The target is a response regulator receiver domain-containing protein from Filimonas.

Target sequence: MIRKILLADDDGDDRLIFTEVFDLLGDSKATLSVVENGLEVISFLESITEDGHLPNLIILDHNMPKMNGKQALEYLKNTHRYKNINVIIYSTYNDASFIGECEKLGAASIVVKPSSYDEYVAMVQDFLKLS

Starting binder: MSLLERVRRIFRILRGDPRGQMFFLKYMVERELRRRPSRSARLRREKEELLALLGRWKEEAERGELRVTEEEIERVARRAEELIEEERRER

The predicted pose of the binder on its target:
Amino acid sequence: MIRKILLADDDGDDRLIFTEVFDLLGDSKATLSVVENGLEVISFLESITEDGHLPNLIILDHNMPKMNGKQALEYLKNTHRYKNINVIIYSTYNDASFIGECEKLGAASIVVKPSSYDEYVAMVQDFLKLS
Amino acid sequence: MSLLERVRRIFRILRGDPRGQMFFLKYMVERELRRRPSRSARLRREKEELLALLGRWKEEAERGELRVTEEEIERVARRAEELIEEERRER
């Protein structure tokens, strides 16, 4: 069974390194799709007609234009079709208030963006285990 | 996006992590150079020389001894792009 991961992040550098680490790990049973904000998450999901093709894991950047990670998380958890998809909030900073709000909304976990190669590899390996 | 741009972006995120920077530089260049087998013995030799240089830089970074400049790194990424384009034109 192919694990399907969706990353939403407005920062091109963050998308690039995530994609490069994902490719480096070379898991033949996982795929990665990338979008740039919460509205694009919704558009991506709405383009999928069969529920079996929905992502197993959605990773949402905290700060995104148009629809931020919290807004997207709330939409996903209040939409019957998507509410059971695991959602991780992916943040540059520890904002305890925002993290608490996301946990109440049903985020599976909150992860701080890494700044080293070893941390990036470990993080993506963990995502592959959760998906 | 060009290989050079990808290198610049990755290096910004991994600022302060020269070991990680060299792992990714070698990985990204090697992946691009090995997408297709080279038809030319000269191209194969130049690719091998470039990858050997990156291997040495990676080892130096692992020992905390790396002294390459950003300019040297960019030159290598551009050289890799040139080899890729030259191989494409031979197809």

All structures here are computed, and every effect on binding is a prediction drawn from them rather than a measurement.

Where Y27H is made, the binder's predicted affinity climbs. Y27, on the binder's second helix, hydrogen-bonds to target D23 and rests against target L24. Histidine keeps both interactions and also packs against D23, so the smaller polar ring may fit better beside this acid. Elsewhere, binder D17 stops touching target S116. This mutant becomes the template, the design on which further edits are made and against which they are judged.

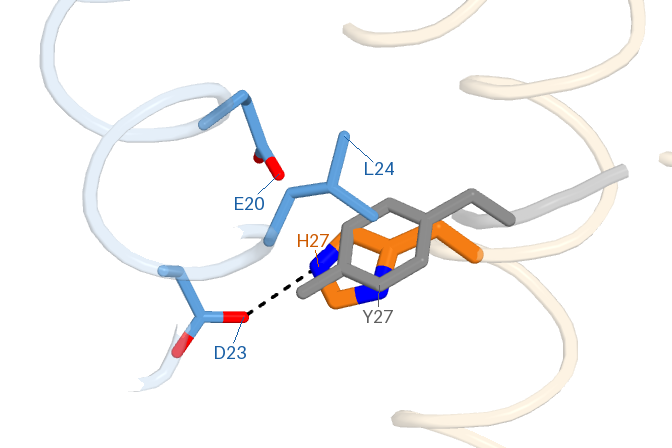
Y27H beside target E20, D23 and L24, with the old side chain gray, the new one orange and target residues blue. Dashes in these pictures mark polar contacts in a single prediction; a bond that most other predictions lack is treated as absent in the text.

The R31H mutant is thought to leave the binder far less able to bind the target. R31, a turn beyond H27, forms salt bridges with target E20 and D23. With histidine there, no reliable bound arrangement emerges. A shorter, mostly uncharged side chain probably cannot span the two acids as arginine does.

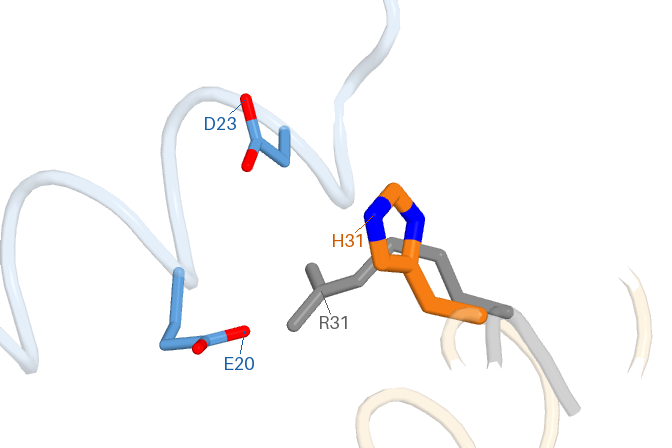
R31H with target E20 and D23.

Predicted binding to the target, given L14T, drops sharply. L14, on the binder's first helix, lies against target I17 and S116, and the mutant cannot be placed on the target with confidence. Threonine is shorter and more polar, and likely leaves the hydrophobic I17 poorly covered.

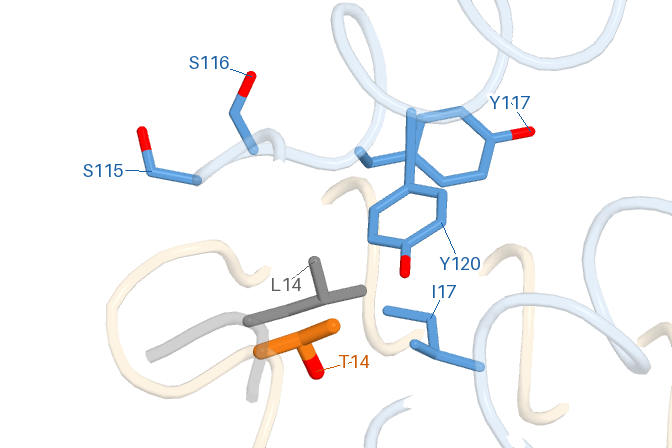
L14T near target I17, S116, Y117 and Y120.

With L4A/F23P/H27Y, modeled affinity falls steeply, and the complex is poorly defined. Binder L4 has no lasting contact with the target, whereas F23 leans on target Y117. Proline removes that ring and may distort the second helix, while H27Y undoes the earlier gain. The proline is a natural suspect, but its effect is not isolated.

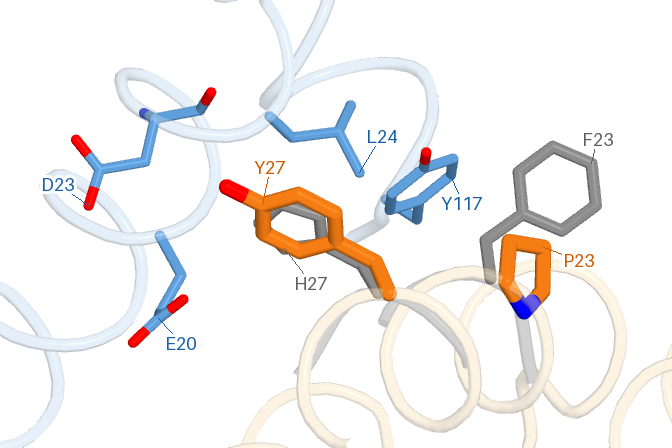
H27Y and F23P with target E20, D23, L24 and Y117.

The R9H mutant is expected to be much less able to bind. From the first helix, R9 forms a salt bridge with target D13 and lies along both D13 and L16. Histidine yields no dependable pose, plausibly because it lacks both the steady positive charge and the long stem that these contacts use.

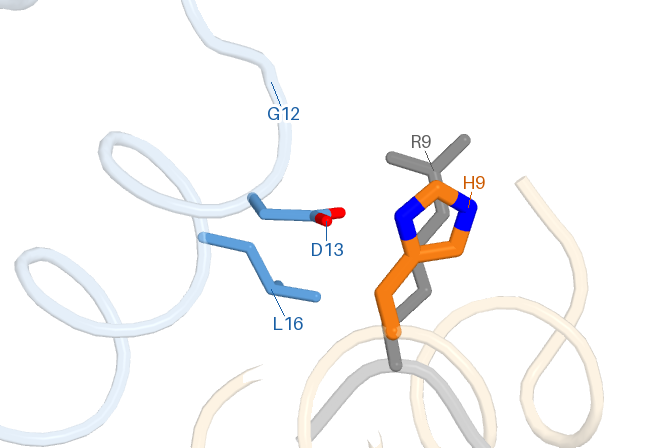
R9H beside target G12, D13 and L16.

Given F23I, computed binding rises greatly. Phenylalanine at this second-helix position touches target Y117; isoleucine keeps that contact and also reaches target L24. An aromatic ring is evidently unnecessary, and a compact, branched hydrophobe may settle better between the two. The template now carries Y27H/F23I.

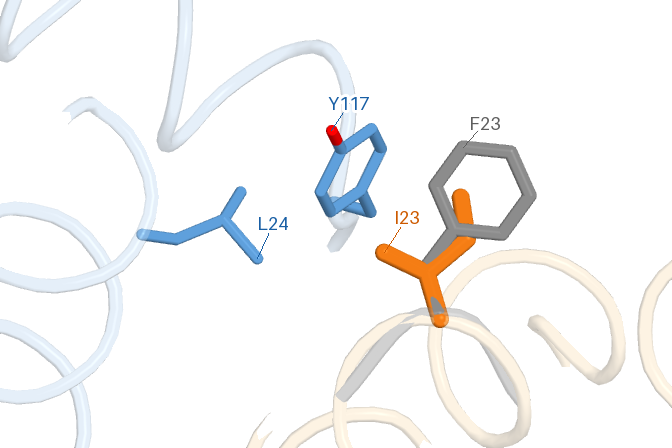
F23I with target L24 and Y117.

Where F24M/E70P/I84V is made, predicted affinity climbs. Binder F24 contacts target I17, E20, V21 and Y117. Methionine keeps all but I17, and binder L14 gains a contact with Y117, so a flexible side chain may let its neighbors fit more closely. Positions 70 and 84, on the fourth helix, make no steady target contact before or after. F24M is the only interface edit, but the gain belongs to the set, and all three enter the template.

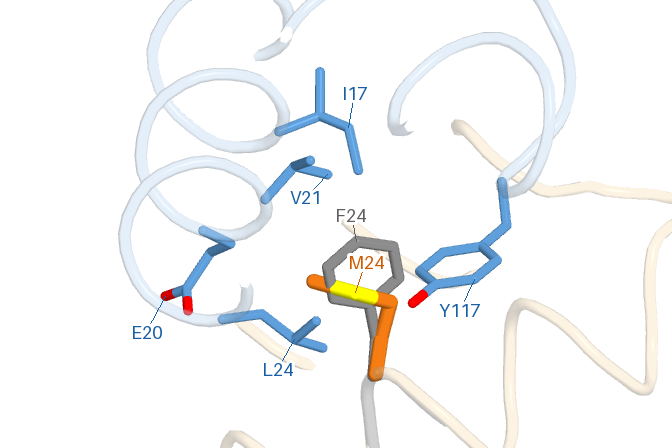
F24M among target I17, E20, V21, L24 and Y117.

The V68A mutant is thought to leave the binder about as able to bind as before. Neither valine nor alanine at this loop position engages the target, which may be why trimming it matters little. The template keeps valine.

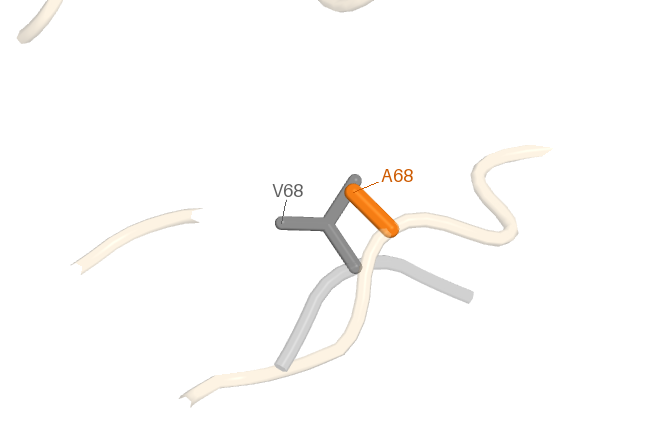
V68A, with no target residue close enough to draw.

Modeled binding, given E87D, stays about level. The edit shortens an acidic side chain on the fourth helix while keeping its charge, and neither version has a regular partner on the target. It is not carried forward.

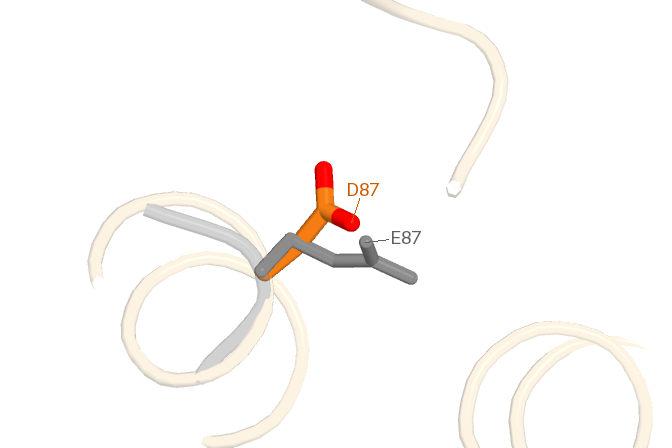
E87D, with no target residue nearby.

Where I73V is made, predicted affinity is roughly preserved. This fourth-helix residue loses one carbon, stays hydrophobic and remains outside the interface. The template is unchanged.

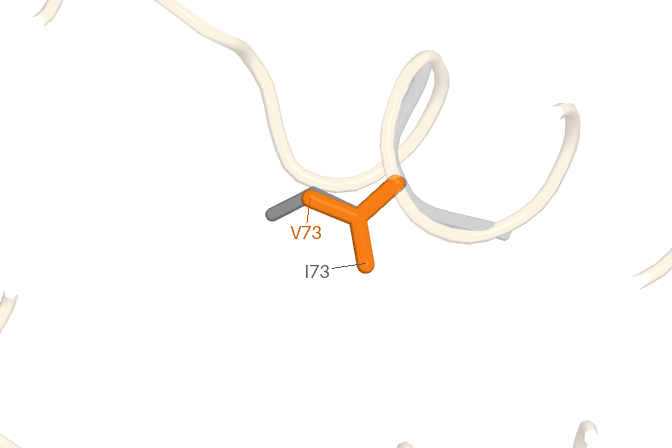
I73V, with no target residue in drawing range.

The G20R mutant is predicted to be far less able to bind, and its position on the target becomes uncertain. G20, on the second helix, only grazes target Y117. Although a positive charge might seem to suit the nearby target D118, glycine probably leaves room for Y117 that a long side chain would take away.

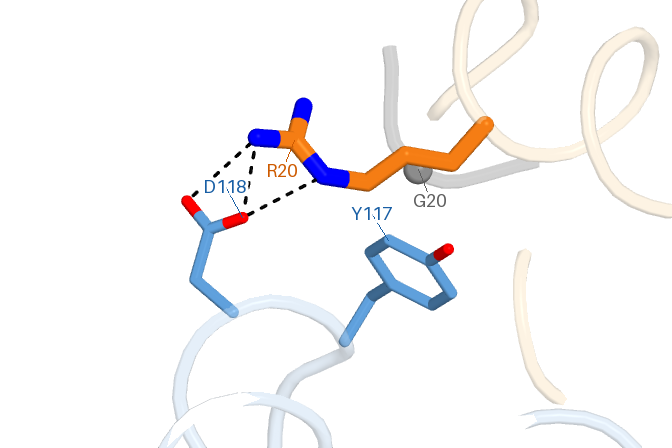
G20R beside target Y117 and D118.

Given I10Y/I23D/M28F, expected binding drops heavily, with no convincing complex. In the template, I10 sits against target L16, I17 and E20, I23 against Y117, and M28 against E20. The two new rings may crowd the interface, while aspartate replaces a hydrophobic contact with a negative charge facing an acidic surface. Any of the three could be responsible.

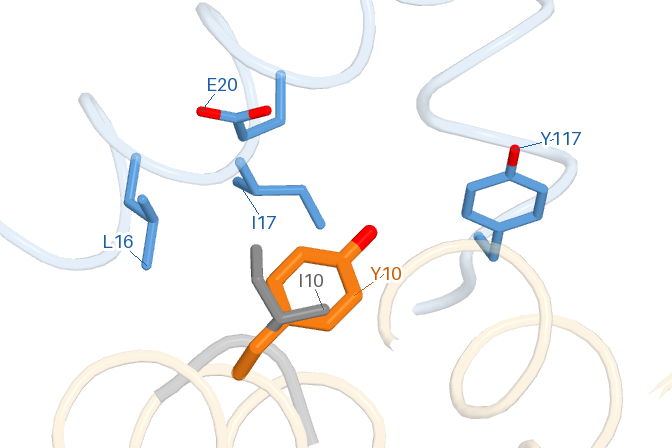
I10Y with target L16, I17, E20 and Y117.

With R9K/I23Y/R31M, computed affinity falls a long way. K9 retains the salt bridge to target D13 and the contact with L16, and Y23 still meets target Y117. M31, however, loses the bridges to target E20 and D23, and binder H27 loses its hydrogen bond to D23. These losses point toward position 31, though the other edits may share the blame.

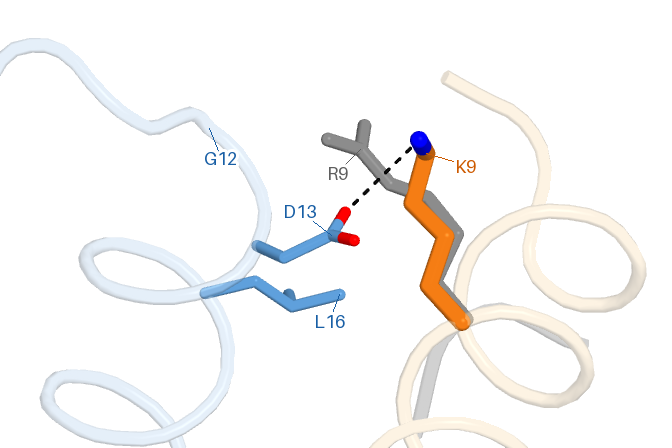
R9K near target G12, D13 and L16.

The R31E mutant is thought to leave the binder less able to bind. The salt bridges to target E20 and D23 disappear, and the new carboxylate sits close to D23, where repulsion is likely. This supports a preference for arginine, but the contacts do not explain why reversing the charge costs less than R31H does on the earlier template.

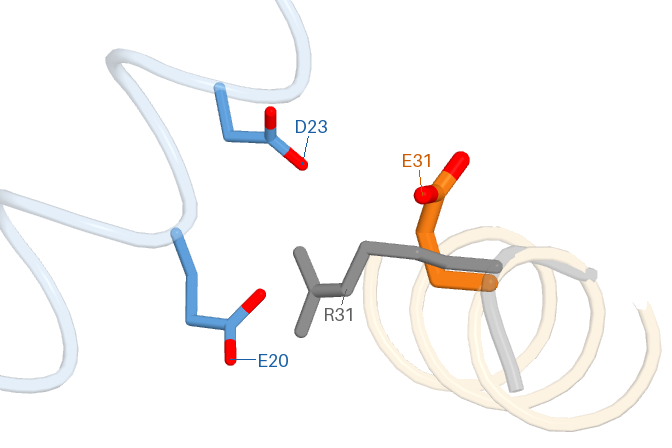
R31E with target E20 and D23.

Predicted binding, given I13V/D17S/R31Q, drops sharply. On the first helix, V13 keeps target D13 and I17 and adds Y120. In the following loop, D17 hydrogen-bonds to the backbone of target Y117, which serine merely brushes. Q31 gives up both salt bridges, and binder L14 loses target S116. The loss of polar anchors at two sites probably matters, but their shares cannot be separated.

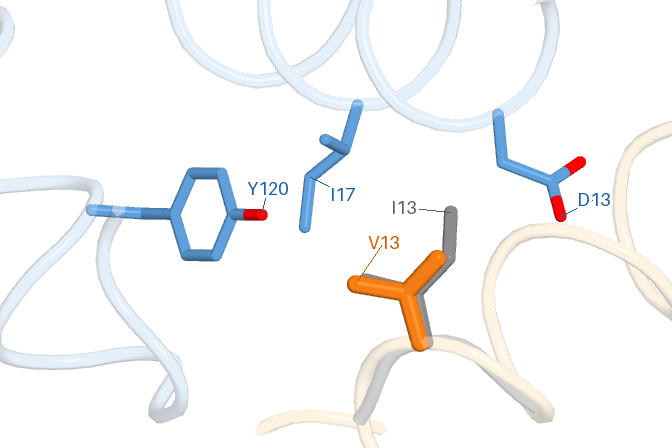
I13V beside target D13, I17 and Y120.

Where G20L/M24V/M28F is made, modeled affinity falls steeply, and the binder finds no well-defined seat on the target. All three edits lie on the second helix. In the template, G20 just reaches target Y117, M24 covers target E20, V21 and Y117, and M28 rests on target E20. Leucine adds bulk where there may be no room for it, valine shortens a side chain that spans several target residues, and phenylalanine replaces a flexible chain with a rigid ring. Crowding at position 20 would agree with G20R, but this mutant cannot single out a cause.

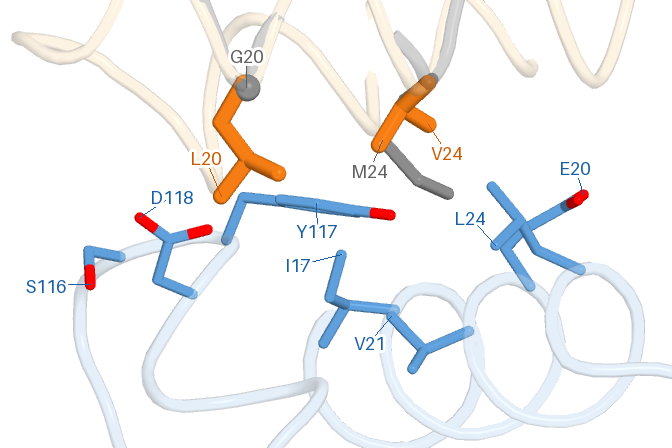
M24V and G20L laid onto the template's pose, near target I17, E20, V21, L24 and Y117.

The I10A/I13V/R19L mutant is expected to be less able to bind the target. A10 scarcely reaches target L16 and I17, which isoleucine covers, and L19 on the second helix loses arginine's salt bridge to target D118. V13 again adds target Y120. Elsewhere, binder D17 gains target S116 and binder M24 loses target V21. Thinner packing and the missing charge pair plausibly outweigh the additions.

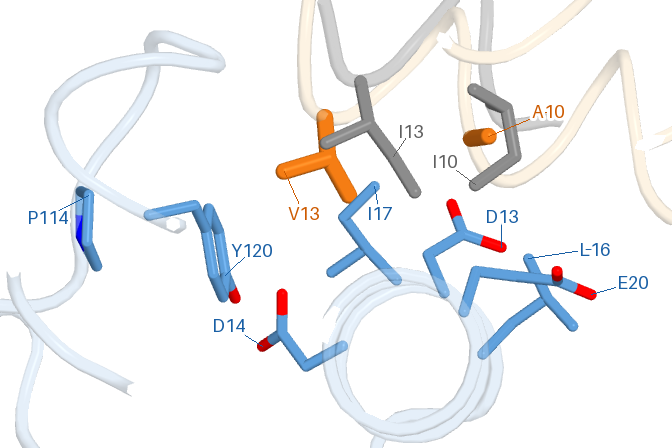
I13V and I10A with target D13, L16, I17, E20 and Y120.

Computed binding, given R12Y, stays about level. R12, on the binder's first helix, forms a salt bridge with target D13, whereas tyrosine makes no lasting contact with the target. Binder R9 also pairs with D13 in the template, which may make a second bridge to the same acid dispensable. The template keeps arginine.

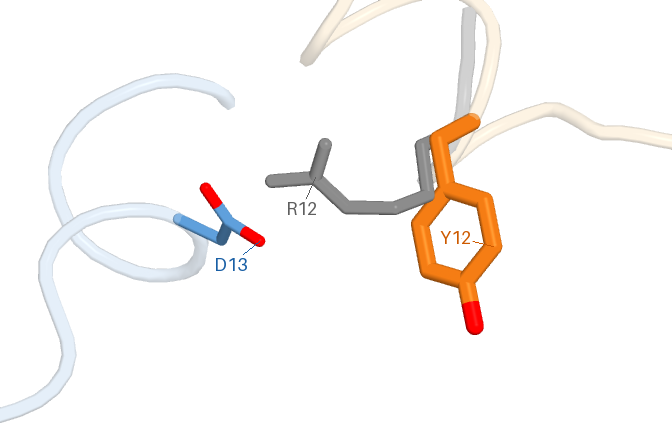
R12Y with target D13.

Where G20L is made on its own, predicted affinity falls sharply. Glycine makes only the lightest contact with target Y117, and with leucine in its place no trustworthy complex forms. A hydrophobic side chain thus fares poorly here, just as the charged arginine does, which suggests that the problem is size. The second helix probably passes too close to Y117 to accept either.

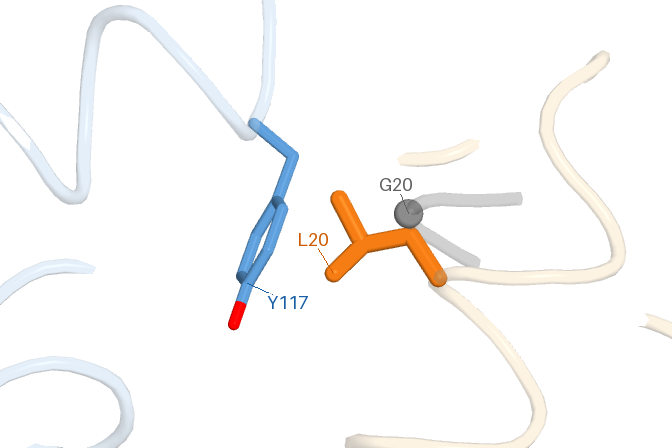
G20L beside target Y117.

The best design overall is the template carrying F23I/F24M/Y27H/E70P/I84V. It is predicted to bind far better than the starting binder, and its interface is modeled with confidence.

Final binder: MSLLERVRRIFRILRGDPRGQMIMLKHMVERELRRRPSRSARLRREKEELLALLGRWKEEAERGELRVTPEEIERVARRAEELVEEERRER

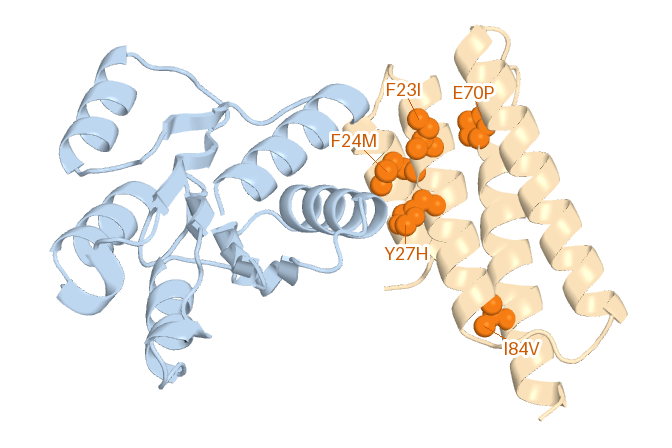
The whole final complex, with the target pale blue, the binder pale orange and the side chains that differ from the start shown as orange spheres.

Against this target, the predictions favor a binder whose first two helices cover the hydrophobic surface of target L16, I17, V21, L24 and Y117 with aliphatic side chains, and meet the surrounding acids with long, positively charged ones. Binder I10, I13, L14, I23, M24 and M28 supply most of the packing. Single edits support leucine over threonine at position 14 and isoleucine over phenylalanine at 23, while the evidence for methionine at 24 and for a full-sized aliphatic residue at 10 comes only from combined edits. At position 27, histidine is preferred to tyrosine beside target D23 and L24.

Among the binder's charges, the best supported are R31, which bridges target E20 and D23, and R9, which pairs with target D13. Every mutant that replaces R31 is predicted to bind less well, whereas R12 can give up its bridge at little cost. The salt bridge from binder R19 to target D118 and the hydrogen bond from binder D17 to the backbone of target Y117 look worth keeping, though neither is tested alone.

The predictions argue against a large side chain in place of binder G20, histidine in place of R9 or R31, and an acid at position 31. Proline, aspartate and tyrosine at 23 and aromatic rings at 10 or 28 appear only in combinations that fare badly, so they call for caution. Small changes away from the interface, at binder positions 68, 73 and 87, leave predicted binding about where it is.